# Side-chain changes in a minibinder against a Colletotrichum cyanovirin-N domain protein

The starting design is a helical minibinder of 63 residues, modelled against a cyanovirin-N domain-containing protein from Colletotrichum. All structures and binding effects described here are inferred by computation, not observed in experiments.

Target sequence: MRMQISLSLVAAAAVQLVAAGDFSKTCNSMSYFSTTLSAKCTNTDYEPYDEDTDIDLTRCLANVGGQVVCRPGSPSFKFCDCGLAGDKKTLNCRCTDSTGTKKASSLNLDTCLSNSNGSLRC

Starting binder: MTPEELSQFSPEIQALINKAYAEAYADAQAQGSKKTYEEIQEALRESILELIESGSFEAQFAN

Predicted starting complex, target first:
């Protein structure tokens, strides 16, 4: 008998994937301190120009078992010591898990951040 | 953190340290840990001190 999962209601259409915005395509001059990423990002509302912008990654990221992940819907960016990699878009972190163990992880911020008309968004 | 270590910080930082411990304990309980509050404090002491030294601590816990 075939499995009849008609109208499984592929609610997957409602799955809000983390906003993948490829911010590095239209941003430059990236720098990172503490929990804040700063950059110059293109605004094209009328004539293109680069706008200074920053974003507090505590609104975007979570420490899940010592792994840094993009989770803007329920952020929890705590117990992480991070730095920006030489490619200026990868965040390298050492995060402490609930047992006190420090773990290394990396996150490509192009999977998490976008440029919204000159402003960084997650 | 010993009372002596904690007293070296301002009252505002002491409050954030205690907040960080409470959040870590709540997270550990949510993940099924059986560790006591005191065991959680000891497990995270070094990480808190390192974050304070690197300048990342307040931003992670002050919201």
């Amino acid at each position: 008998m075939r499995m009849q999962i008609s109208l499984s209601l592929v609610a997957a259409a409602a799955v809000q994937l983390v906003a993948a915005g490829d911010f590095s395509k239209t941003c430059n001059s990236m720098s990172y301190f503490s929990t804040t990423l700063s950059a110059k990002c293109t605004n094209t509302d009328y004539e293109p120009y680069d706008e200074d912008t920053d974003i507090d990654l505590t609104r975007c990221l979570a420490n899940v078992g010592g792994q840094v992940v993009c989770r803007p819907g329920s952020p929890s960016f705590k117990f992480c010591d991070c730095g920006l990699a030489g490619d200026k878009k990868t965040l390298n972190c050492r995060c402490t898990d609930s047992t006190g163990t420090k773990k290394a992880s990396s996150l490509n911020l192009d999977t998490c951040l976008s440029n919204s008309n000159g402003s960084l968004r997650c | 953190m010993t009372p002596e270590e904690l007293s070296q910080f301002s009252p505002e930082i002491q409050a954030l340290i205690n907040k960080a411990y409470a959040e870590a304990y709540a997270d550990a309980q949510a993940q099924g840990s059986k560790k006591t509050y005191e065991e959680i404090q000891e497990a995270l002491r070094e990480s808190i001190l390192e974050l304070i030294e690197s300048g990342s601590f307040e931003a992670q816990f002050a919201n």

The binder gathers Ala24 from helix 2, Leu44, Ile48 and Leu51 from helix 3, and Phe61 from helix 4 around the target's loop residue Phe79. Binder Gln60 hydrogen-bonds to the backbone of target Phe79 and Cys80, while Ser47, Gln31 and the Gly55 backbone bond to target Thr96, Ser98 and Ser34, respectively. Salt bridges join binder Glu23 to target Lys78, and Glu46 and Glu50 to target Lys102.

Each trial mutates the baseline, meaning the best design so far, which begins as the starting design.

## Trial 1

Checked in silico, alanine 43 to threonine, isoleucine 48 to phenylalanine, glutamine 60 to phenylalanine and phenylalanine 61 to tyrosine look like a large downgrade. No reliable complex emerges. Phenylalanine cannot reproduce the hydrogen bonds of Gln60 to the target backbone, and larger residues at 48 and 61 may crowd target Phe79. Ala43 only grazes the target in the baseline, which stands.

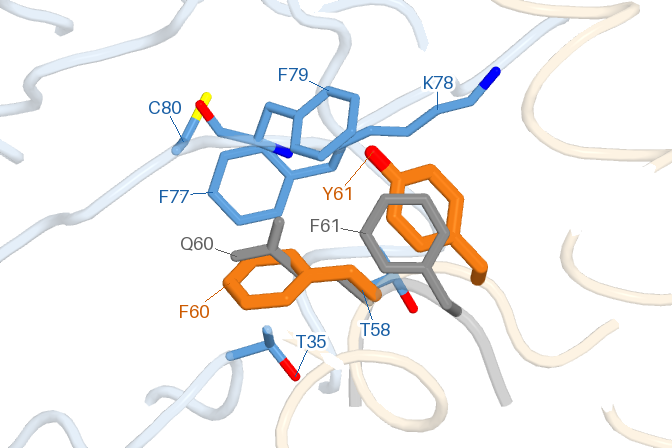
Glutamine 60 to phenylalanine and phenylalanine 61 to tyrosine near target Thr35, Lys78 and Phe79, with old side chains gray, new ones orange and target residues blue. The close-ups each come from a single predicted structure, whose polar contacts are dashed; some don't hold up in repeat predictions, and the text doesn't count them.

## Trial 2

Glutamate 23 to methionine with glutamine 60 to histidine greatly weakens predicted binding. The binder's placement becomes uncertain. Methionine cannot form the salt bridge to target Lys78, and histidine, although polar, may lack the reach and geometry to bond to the backbone of target Phe79 and Cys80. Neither mutation is kept.

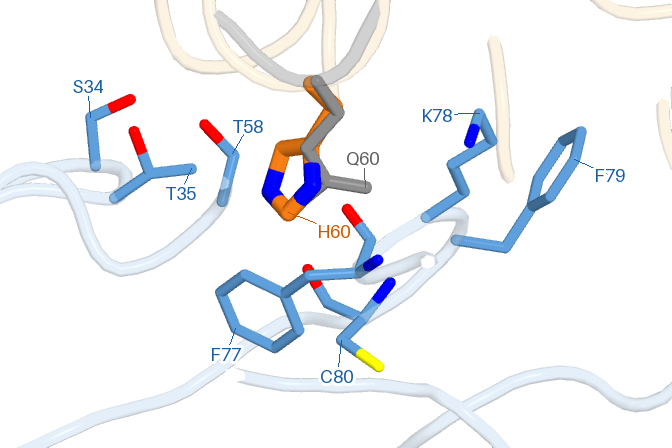
Glutamine 60 to histidine beside target Thr35, Lys78, Phe79 and Cys80.

## Trial 3

With leucine 44 to tyrosine and isoleucine 48 to valine in place, the binder is predicted to bind better. Tyr44 keeps leucine's contacts with target Phe79 and Thr96 and extends to Asp97 and Ser98, hydrogen-bonding to their backbone. Val48 largely withdraws from Phe79, binder Ala20 now meets that ring, and Gln31 loses its bond to target Ser98. The smaller valine may make room for the aromatic ring one helical turn away. Both mutations enter the baseline.

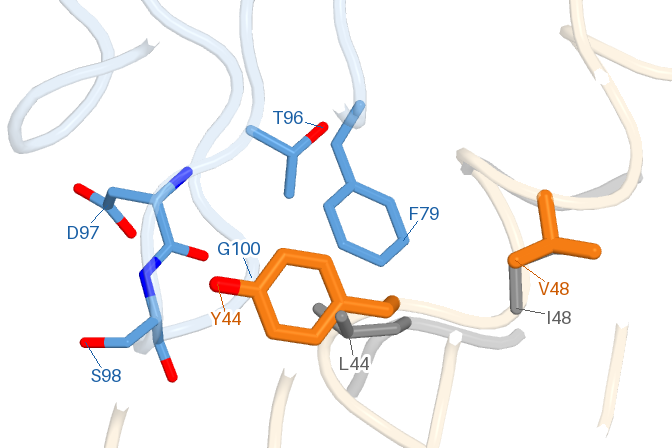
Leucine 44 to tyrosine and isoleucine 48 to valine with target Phe79, Thr96, Asp97 and Ser98.

## Trial 4

Relative to the baseline, glycine 55 to alanine, alanine 59 to phenylalanine, glutamine 60 to lysine and phenylalanine 61 to isoleucine make the modelled interaction much weaker. No dependable binding arrangement is found. The mutations alter helix 4 and the preceding loop together, adding bulk beside target Thr35, removing the Gln60 amide and placing a positive charge near target Lys78. Any of these could be responsible, and the baseline is retained.

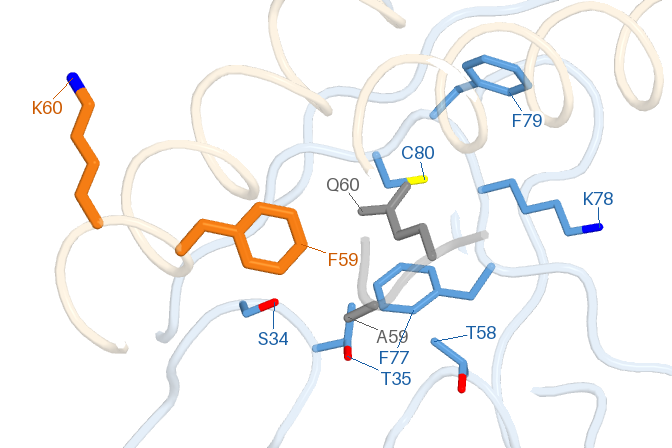
Glutamine 60 to lysine and alanine 59 to phenylalanine, overlaid on the baseline pose near target Thr35, Lys78 and Phe79.

## Trial 5

For alanine 20 to isoleucine with tyrosine 44 to threonine, computed binding worsens sharply. The complex cannot be modelled with confidence. Threonine is probably too short to span target Phe79 and the Thr96–Ser98 stretch as tyrosine does, and isoleucine may not fit where Ala20 meets Phe79. Both are discarded.

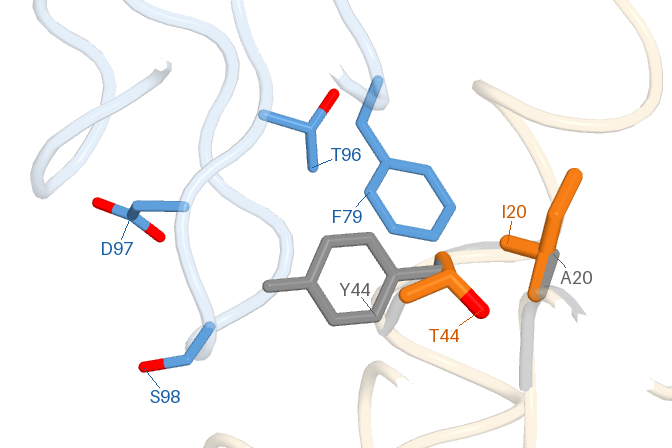
Tyrosine 44 to threonine and alanine 20 to isoleucine, overlaid on the baseline pose with target Phe79 and Thr96 to Ser98.

## Trial 6

Alanine 24 to isoleucine and glutamate 46 to tryptophan give a binder expected to bind far more weakly than the baseline. Ile24 still rests against target Phe79, but binder Ala20 loses that contact, perhaps displaced by its larger neighbour. Trp46 gives up the salt bridge and packing with target Lys102 and finds no stable replacement. Tyr44 also loses its packing against target Asp97. The baseline is unchanged.

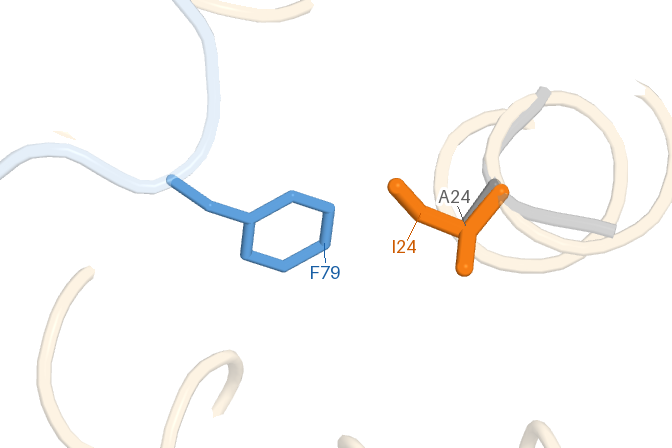
Alanine 24 to isoleucine beside target Phe79.

## Trial 7

In silico, alanine 43 to asparagine, leucine 51 to isoleucine, serine 56 to alanine and phenylalanine 61 to leucine look like a downgrade. The binder shifts. Asn43 gains a hydrogen bond to the backbone of target Ser98, and the Ala56 backbone bonds to target Ser34. However, Leu61 loses phenylalanine's contacts with target Lys78 and Phe79, Ile51 no longer reaches Asp81, and the Glu23 salt bridge breaks. The new bonds apparently do not compensate, and the set is dropped.

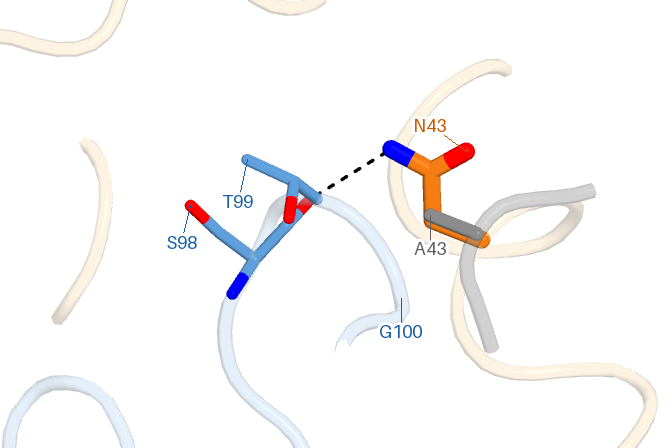
Alanine 43 to asparagine beside target Ser98, Thr99 and Gly100.

## Trial 8

Glutamate 46 to glycine with phenylalanine 61 to isoleucine markedly weakens modelled binding. Neither new residue stays in contact with the target, so the links from these positions to target Lys102, Lys78 and Phe79 disappear. Glycine may also destabilize helix 3. The binder slides, trading the salt bridge between its Glu23 and target Lys78 for one between its Asp27 and target Arg71. The baseline stands.

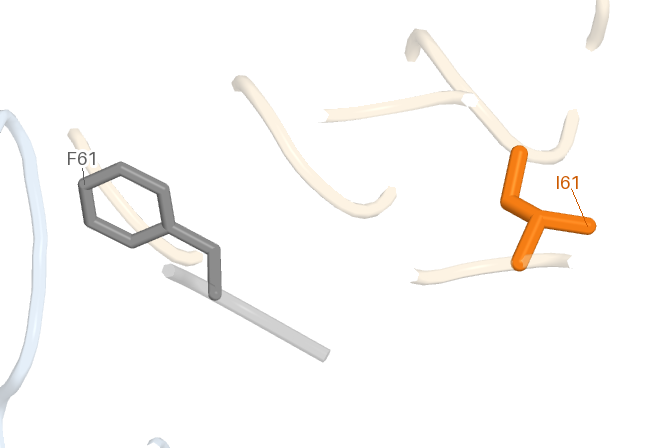
Phenylalanine 61 to isoleucine, with the old binder overlaid on the new pose and no target residue close enough to draw.

## Trial 9

With tyrosine 44 to threonine and alanine 59 to threonine in place, the binder is predicted to bind much worse. Thr59 adds hydrogen bonds to target Ser34 and Thr35, but Thr44 merely brushes Gly100, giving up all of tyrosine's packing and backbone bonds. As in trial 5, a short side chain at 44 seems unable to fill this site. Neither mutation is retained.

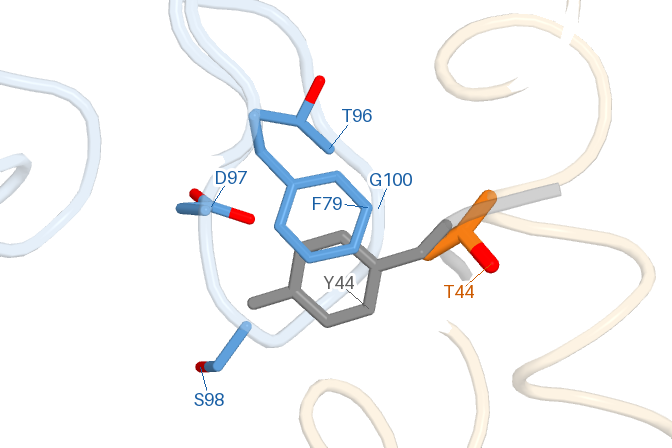
Tyrosine 44 to threonine with target Phe79, Thr96, Asp97, Ser98 and Gly100.

## Trial 10

Relative to the baseline, glutamate 23 to alanine and serine 33 to isoleucine make the predicted interaction stronger. Ala23 abandons the salt bridge to target Lys78, which is therefore dispensable in this setting. In the binder loop after helix 2, Ile33 lies against target Ser98 and Thr99, where serine made no lasting contact, and plausibly buries more surface. Binder Asp27 gains a hydrogen bond to Ser98, while Tyr44 leaves Ser98 and meets target Gly100. Both mutations are carried forward.

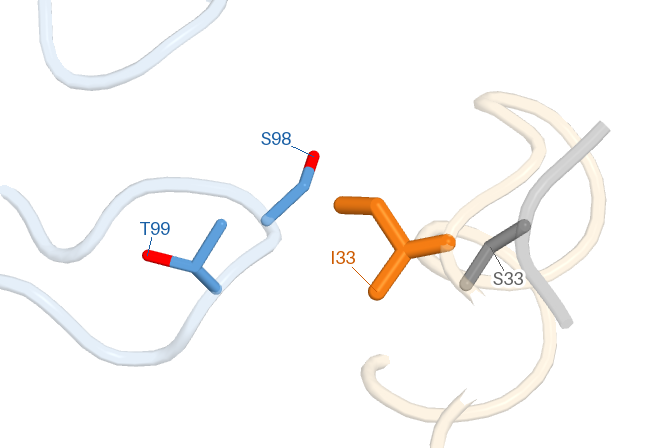
Serine 33 to isoleucine beside target Ser98 and Thr99.

## Trial 11

For tyrosine 44 to tryptophan with glutamate 46 to tryptophan, computed binding worsens greatly. Trp44 covers target Phe79, Thr96, Asp97, Ser98 and Gly100, although it lacks tyrosine's bond to the Asp97 backbone. Trp46 again loses target Lys102. That loss, shared with trials 6 and 8, is a likely cause, so tryptophan at 44 cannot be judged separately. The baseline remains.

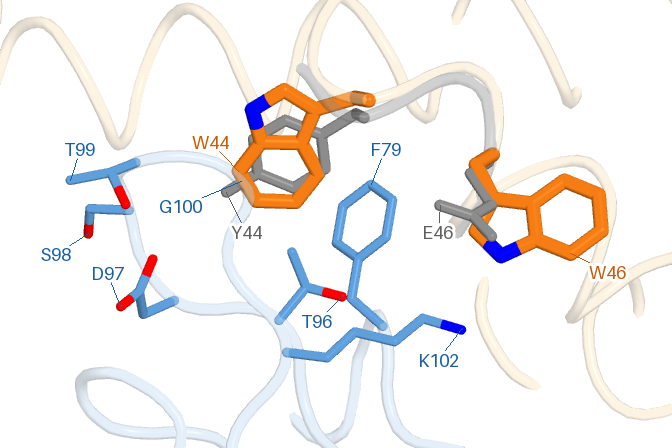
Tyrosine 44 to tryptophan and glutamate 46 to tryptophan with target Phe79, Thr96, Ser98 and Lys102.

## Trial 12

Proline 3 to lysine, alanine 22 to serine, glutamine 29 to lysine and tyrosine 44 to phenylalanine give a binder expected to bind more strongly than the baseline. Phe44 keeps the contacts with target Phe79, Thr96 and Gly100 and adds Ser98, while losing the bond to the Asp97 backbone. The ring thus seems to matter more than the hydroxyl. Positions 3, 22 and 29 stay clear of the target but could act through fold or charge. All four mutations join the baseline.

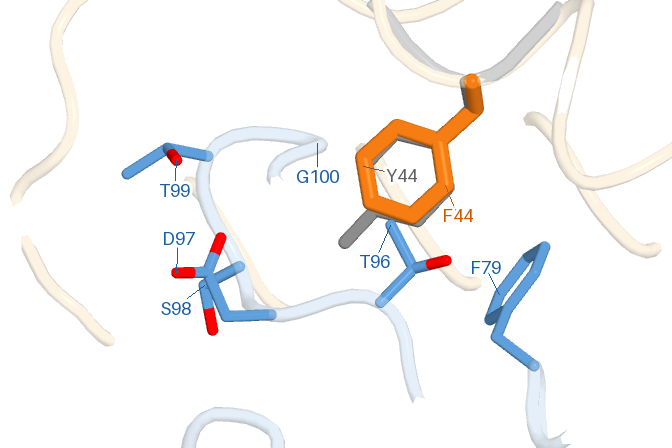
Tyrosine 44 to phenylalanine with target Phe79, Thr96, Ser98 and Gly100.

## Trial 13

Checked in silico, alanine 20 to tyrosine, alanine 28 to aspartate, serine 47 to tyrosine and serine 56 to leucine look like a severe downgrade. The binder docks differently. Tyr20 leaves target Phe79 for Val64, Tyr47 leaves Thr96 for Val69, Asp28 pairs with target Arg71, and Leu56 sits clear of the target. Large rings probably cannot fit where Ala20 and Ser47 sit in the original arrangement. The set is discarded.

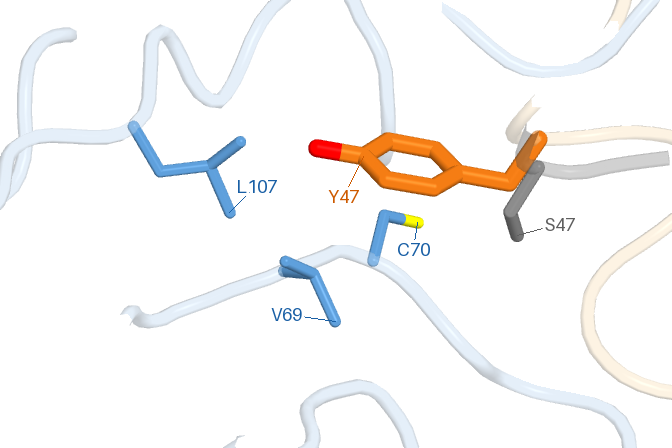
Serine 47 to tyrosine near target Val69, Cys70 and Leu107, with the old binder overlaid on the new pose.

## Trial 14

Aspartate 27 to leucine with glutamine 60 to methionine strongly weakens predicted binding. The model settles on no trustworthy complex. Leucine cannot hydrogen-bond to target Ser98, and methionine resembles glutamine in length but lacks the amide that engages the target backbone. Shape alone seems insufficient at one or both positions, and the baseline holds.

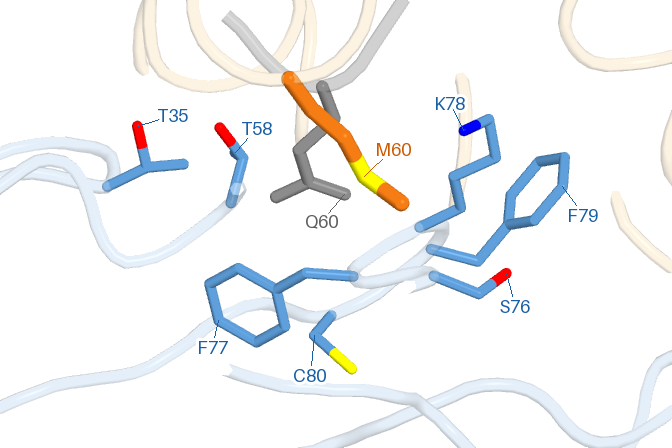
Glutamine 60 to methionine, overlaid on the baseline pose near target Thr35, Lys78, Phe79 and Cys80.

## Trial 15

With isoleucine 33 to leucine and glutamine 60 to tryptophan in place, the binder is expected to bind far worse. Its position on the target is again unresolved. The change at 33, beside target Ser98 and Thr99, is conservative, so suspicion falls on the bulky indole replacing Gln60 between target Thr35 and Lys78. Neither mutation is kept.

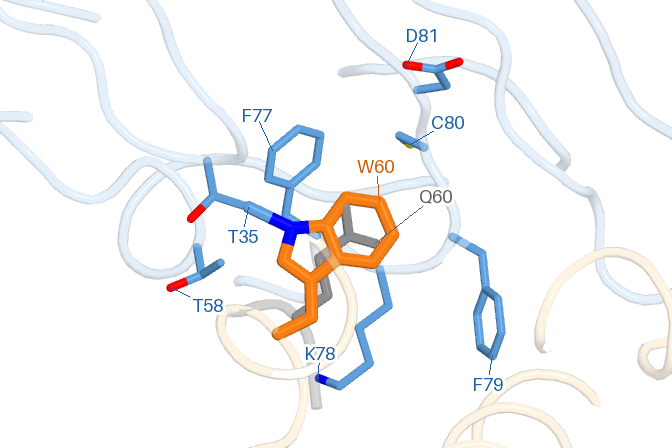
Glutamine 60 to tryptophan beside target Thr35, Lys78, Phe79 and Cys80.

## Trial 16

Relative to the baseline, alanine 24 to phenylalanine and serine 47 to alanine make the modelled interaction much weaker. No credible docking results. Alanine removes the hydroxyl that bonds to target Thr96, while phenylalanine at 24 may overfill the space beside target Phe79, as isoleucine perhaps does in trial 6. The baseline is retained.

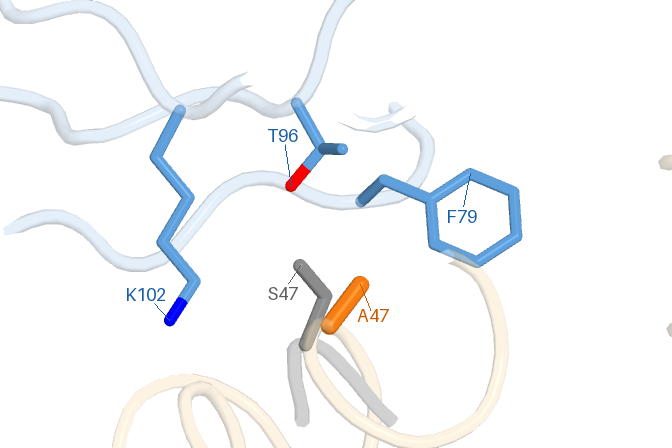
Serine 47 to alanine, overlaid on the baseline pose with target Phe79, Thr96 and Lys102.

## Trial 17

For alanine 28 to leucine, glutamine 31 to glutamate, isoleucine 40 to leucine and serine 56 to lysine, computed binding worsens substantially. Lys56 gains a salt bridge to target Asp81 and contacts with Phe33 and Ser34. Leu28 meets target Ser98, while Leu40, like isoleucine, only skims it. However, binder Glu31 and Asp27 lose Ser98, Ile33 loses target Thr99, and Phe44 loses Gly100. Disturbance along this target loop may outweigh the gains, though the contacts do not clearly explain so large a drop. The set is dropped.

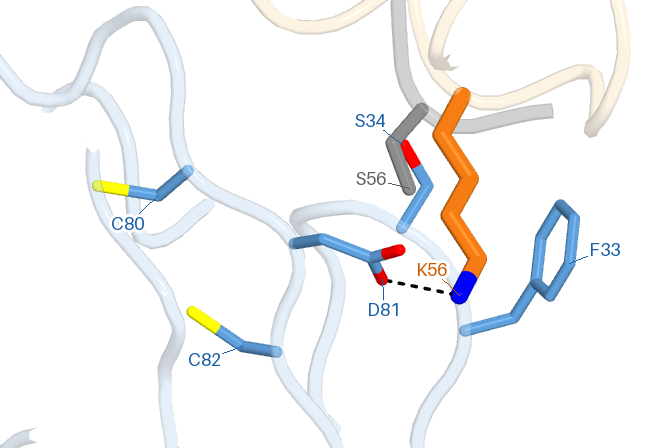
Serine 56 to lysine beside target Phe33, Ser34 and Asp81.

## The resulting design

The best design is that of trial 12, which has a confidently modelled interface and is predicted to bind far better than the start. It differs from the start by Lys3, Ser22, Ala23, Lys29, Ile33, Phe44 and Val48.

Final binder: MTKEELSQFSPEIQALINKAYSAAYADAKAQGIKKTYEEIQEAFRESVLELIESGSFEAQFAN

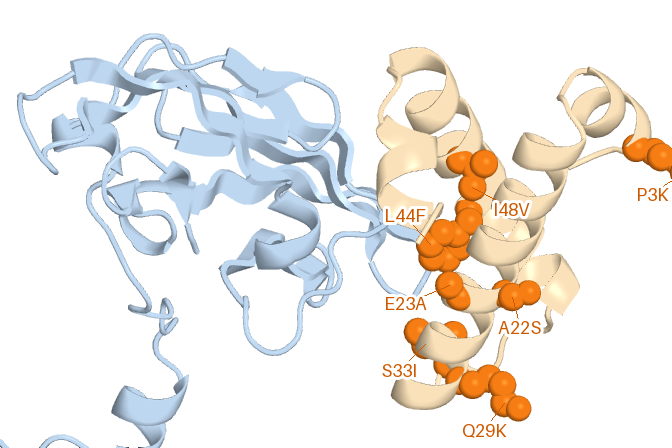
The final complex, with the target pale blue, the binder pale orange and side chains that differ from the start shown as orange spheres.

## What the predictions favor

The predictions favor enclosing target Phe79 with a mix of large and small side chains: phenylalanine or tyrosine at binder position 44, phenylalanine at 61, leucine at 51 and alanine at 20 and 24, with the smaller valine nearby at 48. Along the target's Ser98–Thr99 loop, they favor a hydrophobic isoleucine at 33, supported by Asp27 and Gln31.

The preferred polar anchors are binder Gln60 for the backbone of target Phe79 and Cys80, Ser47 for Thr96, and Glu46 and Glu50 for Lys102. Every variant replacing Gln60 lacks a reliable modelled complex, whereas the salt bridge to target Lys78 can be given up.

The predictions disfavor bulk at 20 and 24, threonine at 44, aliphatic residues at 61, loss of the acid at 46 or the serine at 47, and new peripheral bonds gained at the expense of central packing. Because every trial combines mutations, these preferences are inferred from recurring patterns, and none is established for a single residue alone.